Researcher: The target is a KH domain-containing protein from an unclassified Spiroplasma, and the binder is an antibody Fv.

Target sequence: MMNYINTVKILISPIVKDINNIQIRMLNENDNELEILIMTSDSDLARLIGKKGLIIDSICRLVNVKASREQKRIKVSLEAFNE

Starting design: VH: QVQLVQSGAEVKKPGSSVKVSCKASGGSFSILAISWVRQAPGQGLEWMGWIMTIDGTTNYAQKFQGRVIITADESSNTAYMELNSLKSEDTAVYYCAKAYLKFIFGEGGGIYLTMQIWGQGTMVTVSS VL: DIVLTQTPLSLPVSLGDQASISCRSSQSLVDSSGDNWLHWYLQKPGQSPKLLIYKGSNRFSGVPDRFSGSGSGTDFTLKISRVEAEDLGVYFCSQGYDPRSTTFGAGTKLELK

This is the structural model for those sequences.
């Protein structure tokens, strides 16, 4: 199994302010799907999305390079910590 | 603890406009999205639209498209909702709410929301 | 638009009763990660709505544990295990599944017999 969580962490670390306060979890993995959840503060969520979603789009494309080698579609979920 | 404080009640004539403000207080962080909802007397809740504060992107309910303008001023932590060409049926309490968003990127993805913290409401009365 | 149908529209109770409110959606509210985008709000007389339950079953901060939400997909239930005077008001379900057309149920008035 490729370590998708570590890949996402490496990609987002230079973008976010506080990497140690971010949760990255595998939500769903089946024969043809992989879903990763990134939970952050409101401000780091905004940094990850970027203008017109361009930053998160780039992150998803890079993770998809790994996922496609396993014949999987990727989904990335972003949300803030509730509170 | 974020609180949303709205501007005071207004009485307007038909054909005029109203602009309601919604200021975040009690916290120093940016609010990612603000939603606007209204409630006519004795009626249910009606969503009007929301704004993403990072880039000013708006989504308006079809019913209000062309009449509503939602804006945000990040420097003052204040959002605004302006409703034009007022009619008597626009008499309502207008609420702002801090939206919690989830984004799913990829095929079958989307944007999903919960309205977490609501302002106290602003009564707008439209009468001759 | 996603239609939310609440039942009952009026629910008379005595203090200490258990109360149960239903919300049915015209389509599934589950996202691809399994989250249900159905929320419950309480509006007390003269006040703004306050979030009680988000994503079907999660209690919002400060909400007493006598409130519980259940259900998935199209059918959702809010339960109050022991009604207190501060619980009286109108309960709304709402969907955040389609943020370009967010909708609410018609409301359920919880009131004393």
């Amino acid at each position: 199994m490729m370590n998708y969580i570590n890949t996402v962490k490496i990609l987002i670390s230079p973008i976010v302010k506080d990497i140690n306060n971010i949760q990255i979890r595998m939500l769903n993995e089946n024969d043809n799907e992989l879903e990763i959840l990134i939970m952050t503060s409101d401000s780091d969520l905004a940094r990850l999305i970027g203008k017109k979603g361009l930053i998160i789009d780039s992150i998803c494309r890079l993770v998809n390079v790994k996922a496609s080698r396993e014949q999987k579609r990727i989904k990335v979920s972003l949300e803030a910590f509730n509170e | 603890q974020v609180q949303l404080v709205q501007s005071g009640a207004e009485v307007k004539k038909p054909g005029s406009s109203v602009k309601v403000s919604c200021k975040a207080s009690g916290g120093s962080f940016s609010i990612l999205a603000i939603s606007w909802v209204r409630q006519a007397p004795g009626q249910g809740l009606e969503w009007m639209g929301w704004i993403m504060t990072i880039d000013g992107t708006t989504n308006y309910a079809q019913k209000f498209q062309g009449r509503v303008i939602i804006t945000a001023d990040e420097s003052s932590n204040t959002a605004y909702m302006e409703l034009n060409s007022l009619k008597s049926e626009d008499t309502a309490v207008y609420y702002c709410a801090k939206a919690y968003l989830k984004f799913i990127f990829g095929e079958g993805g989307g944007i999903y929301l919960t309205m977490q913290i609501w302002g106290q409401g602003t009564m707008v009365t439209v009468s001759s | 638009d996603i239609v939310l149908t609440q039942t009952p529209l009026s629910l008379p109770v005595s203090l200490g009763d258990q109360a149960s409110i239903s919300c049915r959606s015209s389509q599934s509210l589950v996202d691809s990660s399994g989250d249900n985008w159905l929320h419950w709000y309480l509006q007390k007389p003269g006040q703004s709505p306050k979030l009680l339950i988000y994503k079907g079953s999660n209690r919002f901060s400060g909400v007493p544990d006598r409130f519980s939400g259940s259900g998935s997909g199209t059918d959702f239930t809010l339960k109050i295990s022991r009604v207190e005077a501060e619980d009286l008001g109108v309960y709304f379900c709402s969907q955040g599944y389609d943020p370009r057309s967010t909708t609410f149920g018609a409301g359920t008035k919880l009131e004393l017999k």

How does this design sit on the target?

Modeller: The structures and binding outcomes here are all computed, not measured. Numbering is sequential along each chain; binder residues are marked heavy or light, and the rest are the target's.

CDR-H3 runs along a target strand, with heavy Phe103 and heavy Phe105 hydrogen bonding backbone to backbone with Leu78 and Val76. Heavy Leu32 and heavy Ile54 rest against the helix around Ala46. Salt bridges join heavy Lys98 to Asp42 and light Lys55 to Glu79. Each mutant is compared with the parent, the best design up to that point.

Researcher: Take light Ser33Asp/Tyr54Asn. The serine grazes Leu27, Glu35 and Ser77, while the tyrosine lies against Asn82 and hydrogen bonds to it. Is predicted binding better after these swaps, or not?

Modeller: It's worse. The aspartate bonds to Ser77 but brings its negative charge near Glu35. The asparagine finds no lasting contact, and heavy Gln116 also loses its bond to Asn82. Either swap could be responsible.

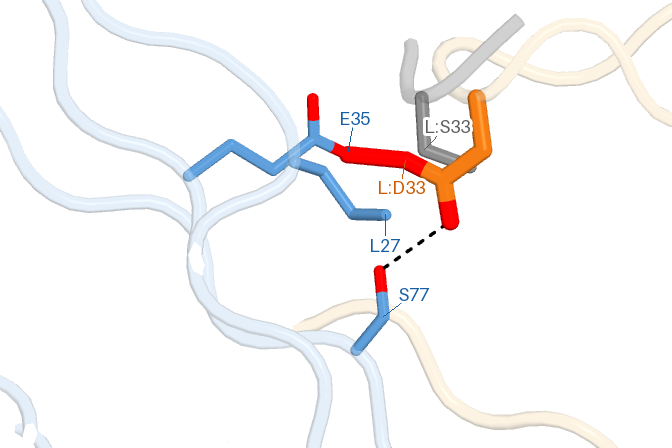
Light Ser33Asp is shown near Leu27, Glu35 and Ser77, with the old side chain gray, the new one orange and target residues blue. These views use one predicted model apiece and draw its polar contacts as dashes; only those that persist from model to model count as bonds in the text.

Researcher: The ring of heavy Phe103 rests on Ile49. How does heavy Phe103Tyr change predicted affinity?

Modeller: It probably leaves it unchanged, so the parent stays. Tyrosine keeps the backbone bond, lies against Ile56 and Leu78, and hydrogen bonds to Asp57. That bond may only repay the cost of taking a hydroxyl out of water.

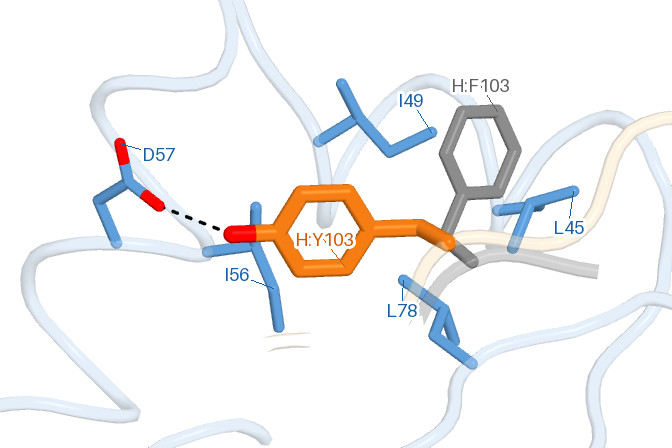
Heavy Phe103Tyr is shown among target Leu45, Ile49, Ile56, Asp57 and Leu78.

Researcher: Heavy Lys98, in CDR-H3, pairs with Asp42. Does heavy Lys98Glu render the binder less effective?

Modeller: Yes, far less effective in the prediction. The mutant cannot be placed reliably, so its contacts are unknown, but a likely cause is that attraction to Asp42 becomes repulsion.

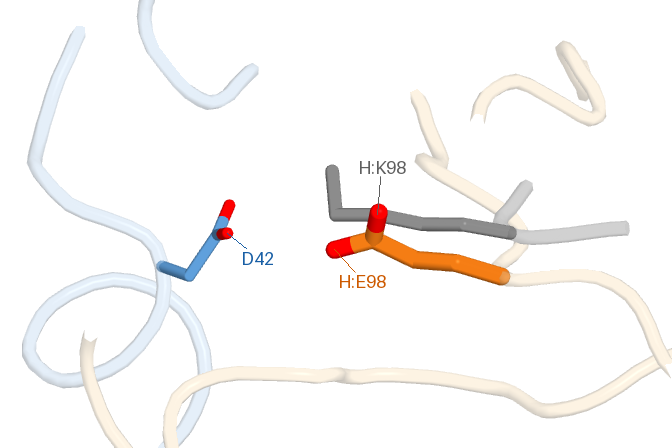
Heavy Lys98Glu is shown with target Asp42.

Researcher: Further along that loop, heavy Glu107 has a salt bridge to Arg73 and a backbone hydrogen bond to Lys75. Is binding better after heavy Glu107Gly, or not?

Modeller: Better, by prediction, and this mutant becomes the parent. Glycine only brushes Ile74 and Lys75, while heavy Ser30 gains contact with Ser43. Losing two polar interactions hardly explains a gain; perhaps glycine's flexibility lets the loop settle with less strain.

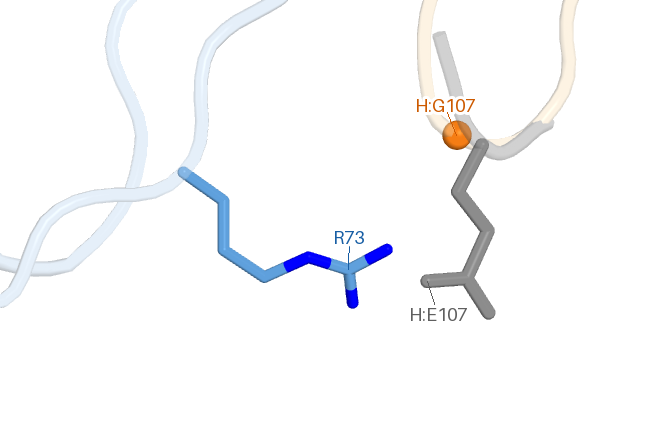
Heavy Glu107Gly is shown with target Arg73.

Researcher: In CDR-H2, heavy Ile54 touches Ala46 and Gly50. How does heavy Ile54Phe change affinity?

Modeller: Computed affinity is about the same, and the swap is set aside. The ring covers Ala46 and Ile49, and light Ser33 gains a bond to Glu35, but heavy Asp55 lets go of Lys51 and Lys52. These changes may cancel.

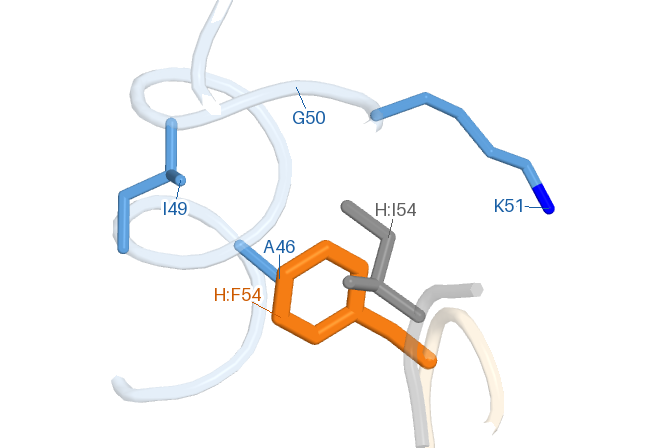
Heavy Ile54Phe is shown beside target Ala46, Ile49, Gly50 and Lys51.

Researcher: Back at the salt bridge with Asp42, does heavy Lys98Gln make the binder less effective?

Modeller: Yes, it is predicted to be less effective. Glutamine holds no stable contact, and light Tyr54 loses its bond to Asn82. Since both neutral and acidic replacements do harm, the positive charge itself seems to matter.

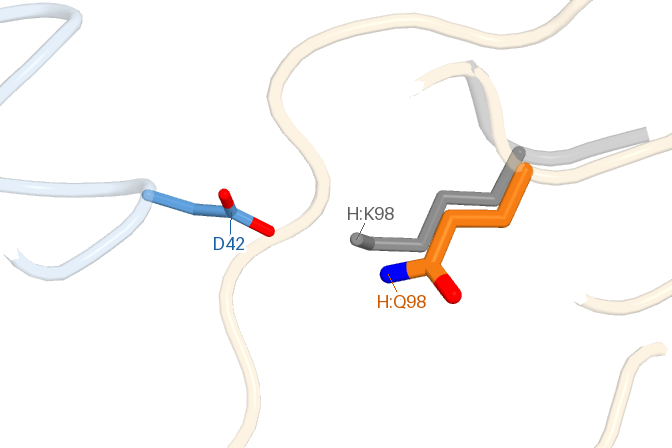
Heavy Lys98Gln is shown with target Asp42.

Researcher: Heavy Ser30, in CDR-H1, touches Ser43, and heavy Lys102, in CDR-H3, lies against Glu79. Is binding better after heavy Ser30His/Lys102Tyr, or not?

Modeller: No, it's predicted to be far worse. No dependable arrangement of the complex emerges. Removing a positive charge beside Glu79 could hurt, but this mutant cannot separate the two swaps.

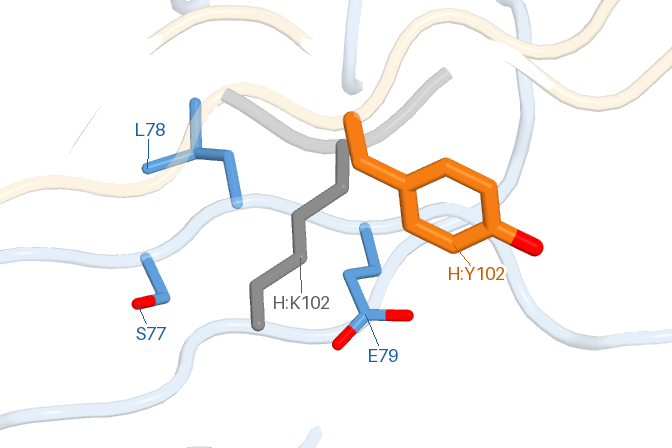
Heavy Lys102Tyr is overlaid on the parent's pose, near target Ser77, Leu78 and Glu79.

Researcher: Heavy Gly106 skims Ile74 and Lys75, and light Phe60, in the framework, just reaches Asn82. How does heavy Gly106Asn/light Phe60Tyr change modelled affinity?

Modeller: It probably lowers it. The tyrosine settles against Asn82, but the new asparagine makes only glancing contacts, and heavy Asp55 loses Lys51 and Lys52. The CDR-H3 loop may need glycine here, though either swap could carry the cost.

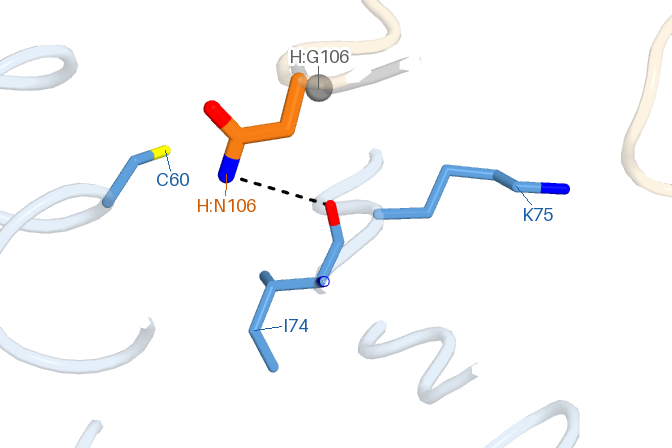
Heavy Gly106Asn is shown near target Cys60, Ile74 and Lys75.

Researcher: Heavy Ile54 still meets Ala46 and Gly50, while heavy Leu101, in CDR-H3, grazes Leu45 and the stretch from Leu78 to Ala80. Does heavy Ile54Phe/Leu101Met render the binder less effective?

Modeller: No, it is modelled as more effective, and both swaps enter the parent. The ring again covers Ala46 and Ile49 as heavy Asp55 loses its contacts. Methionine touches the target as lightly as leucine, but heavy Phe103 now reaches Leu45. Since heavy Ile54Phe alone is neutral, methionine appears to make the difference, at least alongside it, perhaps by adjusting how the loop packs.

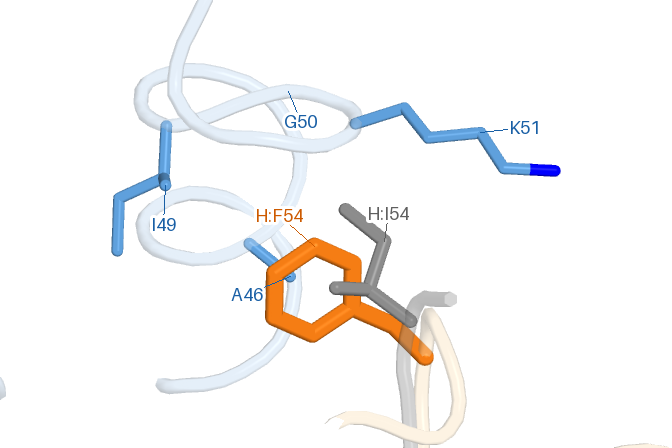
Heavy Ile54Phe is shown with target Ala46, Ile49, Gly50 and Lys51.

Researcher: In this parent, heavy Gly106 only brushes Ile74. Is binding better after heavy Gly106Gln, or not?

Modeller: Predicted binding is far worse, even though glutamine meets Cys60 and hydrogen bonds to Asn64. Both mutants that replace this glycine suffer, which suggests the loop needs a backbone shape or close fit that these side chains disturb.

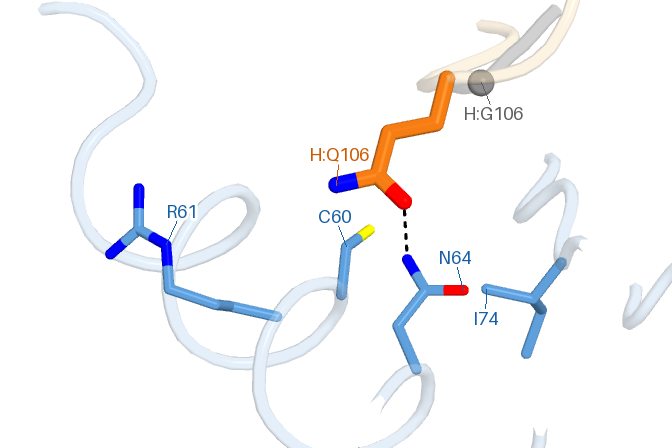
Heavy Gly106Gln is shown among target Cys60, Arg61, Asn64 and Ile74.

Researcher: Heavy Phe105 sits against Ile56, Cys60 and Leu78. How does heavy Phe105Arg change predicted affinity?

Modeller: It probably leaves it unchanged, and phenylalanine stays. Arginine keeps the backbone bond to Val76, still lies on Ile56 and Cys60, and forms a salt bridge with Asp57. Its long carbon chain and charge may together make up for the ring.

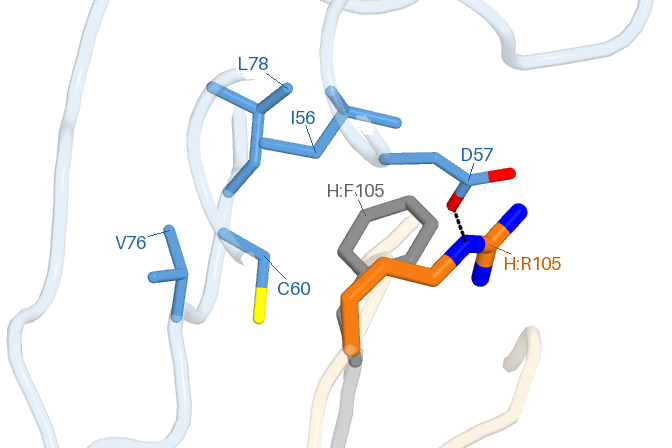
Heavy Phe105Arg is shown with target Ile56, Asp57, Cys60, Val76 and Leu78.

Researcher: Heavy Tyr100, also in CDR-H3, leans on Glu79 and hydrogen bonds to it. Does heavy Tyr100His make the binder less effective?

Modeller: No, more effective by prediction, so it joins the parent. Histidine keeps both interactions with Glu79 and adds contact with Ala80, while heavy Phe54 reaches Gly50. The smaller ring may fit more snugly while still donating a hydrogen bond.

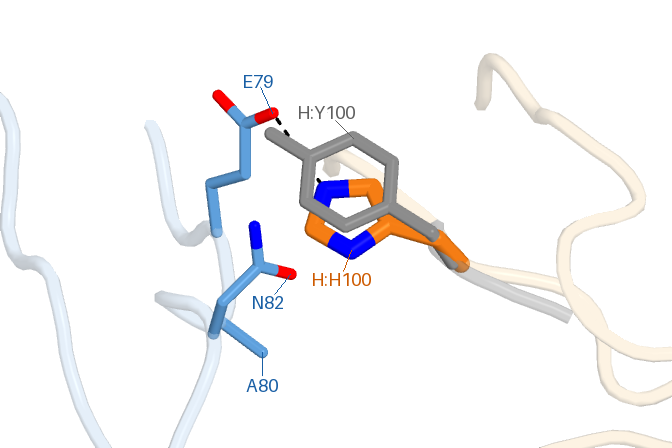
Heavy Tyr100His is shown beside target Glu79, Ala80 and Asn82.

Researcher: Heavy Phe103 now rests on both Leu45 and Ile49. Is binding better after heavy Phe103Trp, or not?

Modeller: It's expected to be worse. Tryptophan retains Ile49 and the backbone bond to Leu78 but loses Leu45. With tyrosine tolerated in an earlier parent, this hydrophobic patch seems to suit a single ring better than a bulky double one.

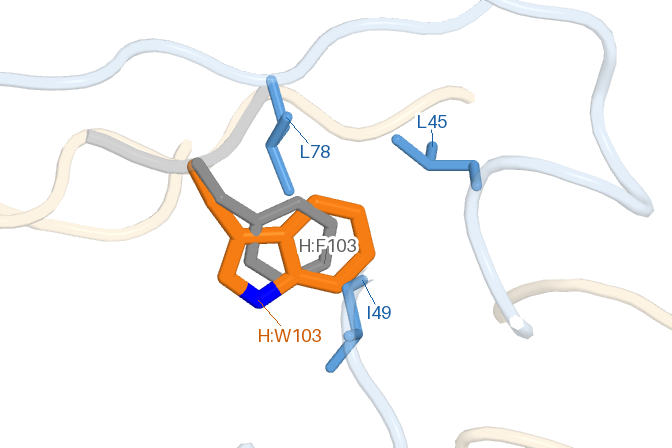
Heavy Phe103Trp is shown with target Leu45, Ile49 and Leu78.

Researcher: In the current parent, heavy Asp55 of CDR-H2 again touches Lys51 and bonds to the backbone of Lys52. How does heavy Asp55Tyr change affinity?

Modeller: The prediction is about level, so aspartate stays. Tyrosine lies over Gly50 and Lys51 without the hydrogen bond, and heavy Phe54 loses Ile49 and Gly50. It looks like an even trade.

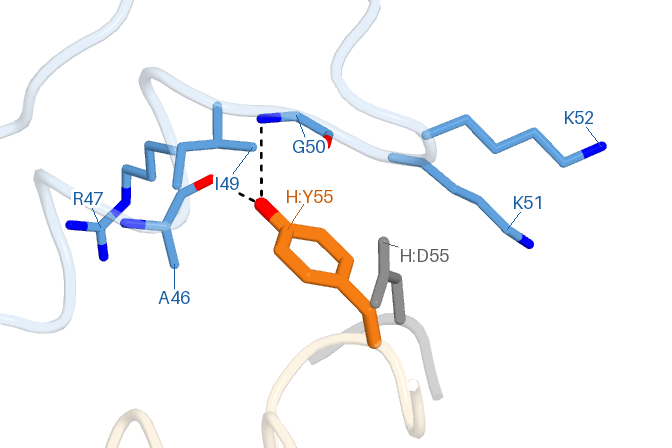
Heavy Asp55Tyr is shown near target Ile49, Gly50, Lys51 and Lys52.

Researcher: Heavy Lys102 still lies against Glu79. Does heavy Lys102Trp render the binder less effective?

Modeller: Yes, far less effective as modelled. Tryptophan touches Glu79 and even hydrogen bonds to it, but the salt bridge from light Lys55 disappears. Light Asp35 no longer sits close to Glu79 either, a relief that seems insufficient. A large neutral ring probably disrupts this charged cluster, which would also fit the earlier mutant with tyrosine here.

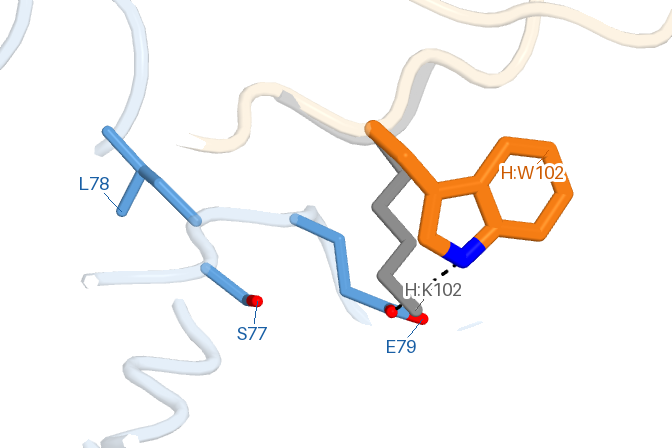
Heavy Lys102Trp is shown beside target Ser77, Leu78 and Glu79.

Researcher: Heavy Ser30 now only skims Asp42 and Ser43. How does heavy Ser30Asn change computed affinity?

Modeller: It probably leaves it unchanged, and the parent stands. Asparagine remains just as peripheral. Heavy Leu32 gains contact with Asp42 while light Ser33 loses its bond to Glu35, possibly balancing out.

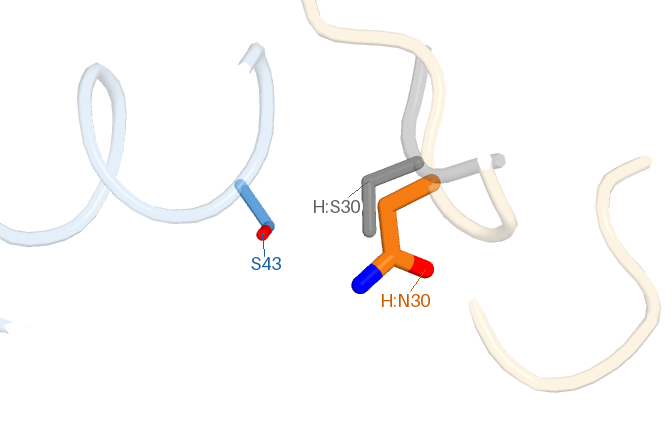
Heavy Ser30Asn is shown with target Ser43.

Researcher: Heavy Gly107 makes faint contact with Lys75. Is binding better after heavy Gly107Ser, or not?

Modeller: Not better; it's predicted to be about unchanged, so glycine stays. Serine only grazes Arg73, Ile74 and Lys75. The earlier gain may therefore owe more to small size or removing the glutamate than to glycine's special flexibility.

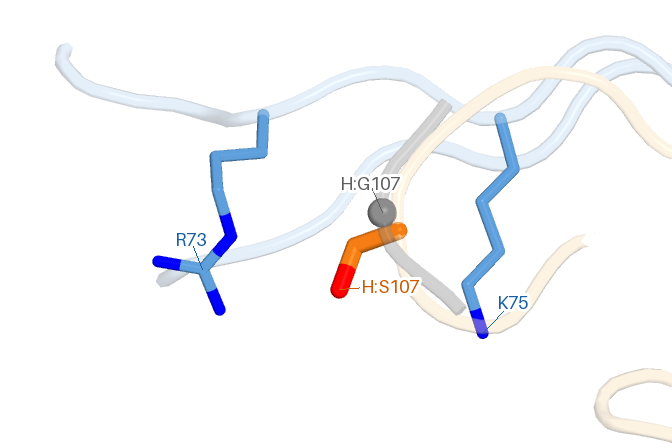
Heavy Gly107Ser is shown near target Arg73 and Lys75.

Researcher: Which design comes out best overall?

Modeller: The one carrying heavy Ile54Phe/Tyr100His/Leu101Met/Glu107Gly, with the light chain unchanged. Its predicted binding is far better than the starting design's, and its interface is modelled with confidence.

Final design: VH: QVQLVQSGAEVKKPGSSVKVSCKASGGSFSILAISWVRQAPGQGLEWMGWIMTFDGTTNYAQKFQGRVIITADESSNTAYMELNSLKSEDTAVYYCAKAHMKFIFGGGGGIYLTMQIWGQGTMVTVSS VL: DIVLTQTPLSLPVSLGDQASISCRSSQSLVDSSGDNWLHWYLQKPGQSPKLLIYKGSNRFSGVPDRFSGSGSGTDFTLKISRVEAEDLGVYFCSQGYDPRSTTFGAGTKLELK

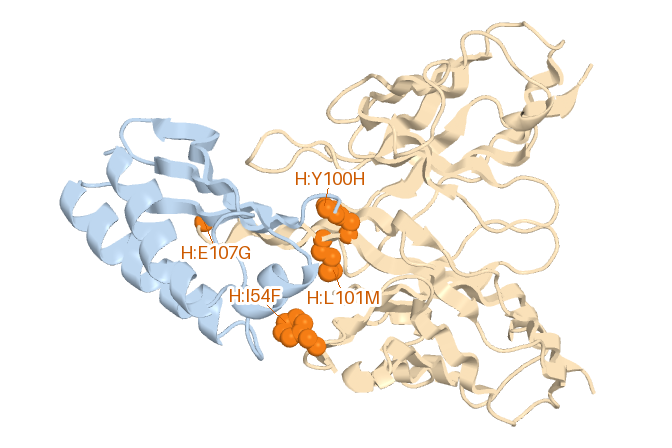
The whole final complex is shown with the target pale blue, the binder pale orange and side chains that differ from the start as orange spheres.

Researcher: What does this target want from a binder?

Modeller: The predictions favor a CDR-H3 that pairs its backbone with Val76 and Leu78 and covers the neighboring hydrophobic surface. That means a single aromatic ring at heavy 103, and phenylalanine or arginine at heavy 105 to lie along Ile56 and Cys60. They also favor lysines facing the target's acids: heavy 98 at Asp42, and heavy 102 with light 55 at Glu79.

Around that core, they prefer histidine at heavy 100, methionine at heavy 101 alongside phenylalanine at heavy 54, glycine at heavy 106, and glycine or serine at heavy 107. Heavy 30 accepts asparagine and heavy 55 tyrosine, without gain.

They argue against removing the charge at heavy 98, putting bulky rings at heavy 102 or tryptophan at heavy 103, and combining light Ser33Asp/Tyr54Asn. Extra contacts alone are a poor guide: glutamine at heavy 106 and tryptophan at heavy 102 each add a hydrogen bond, yet both are predicted to bind far worse.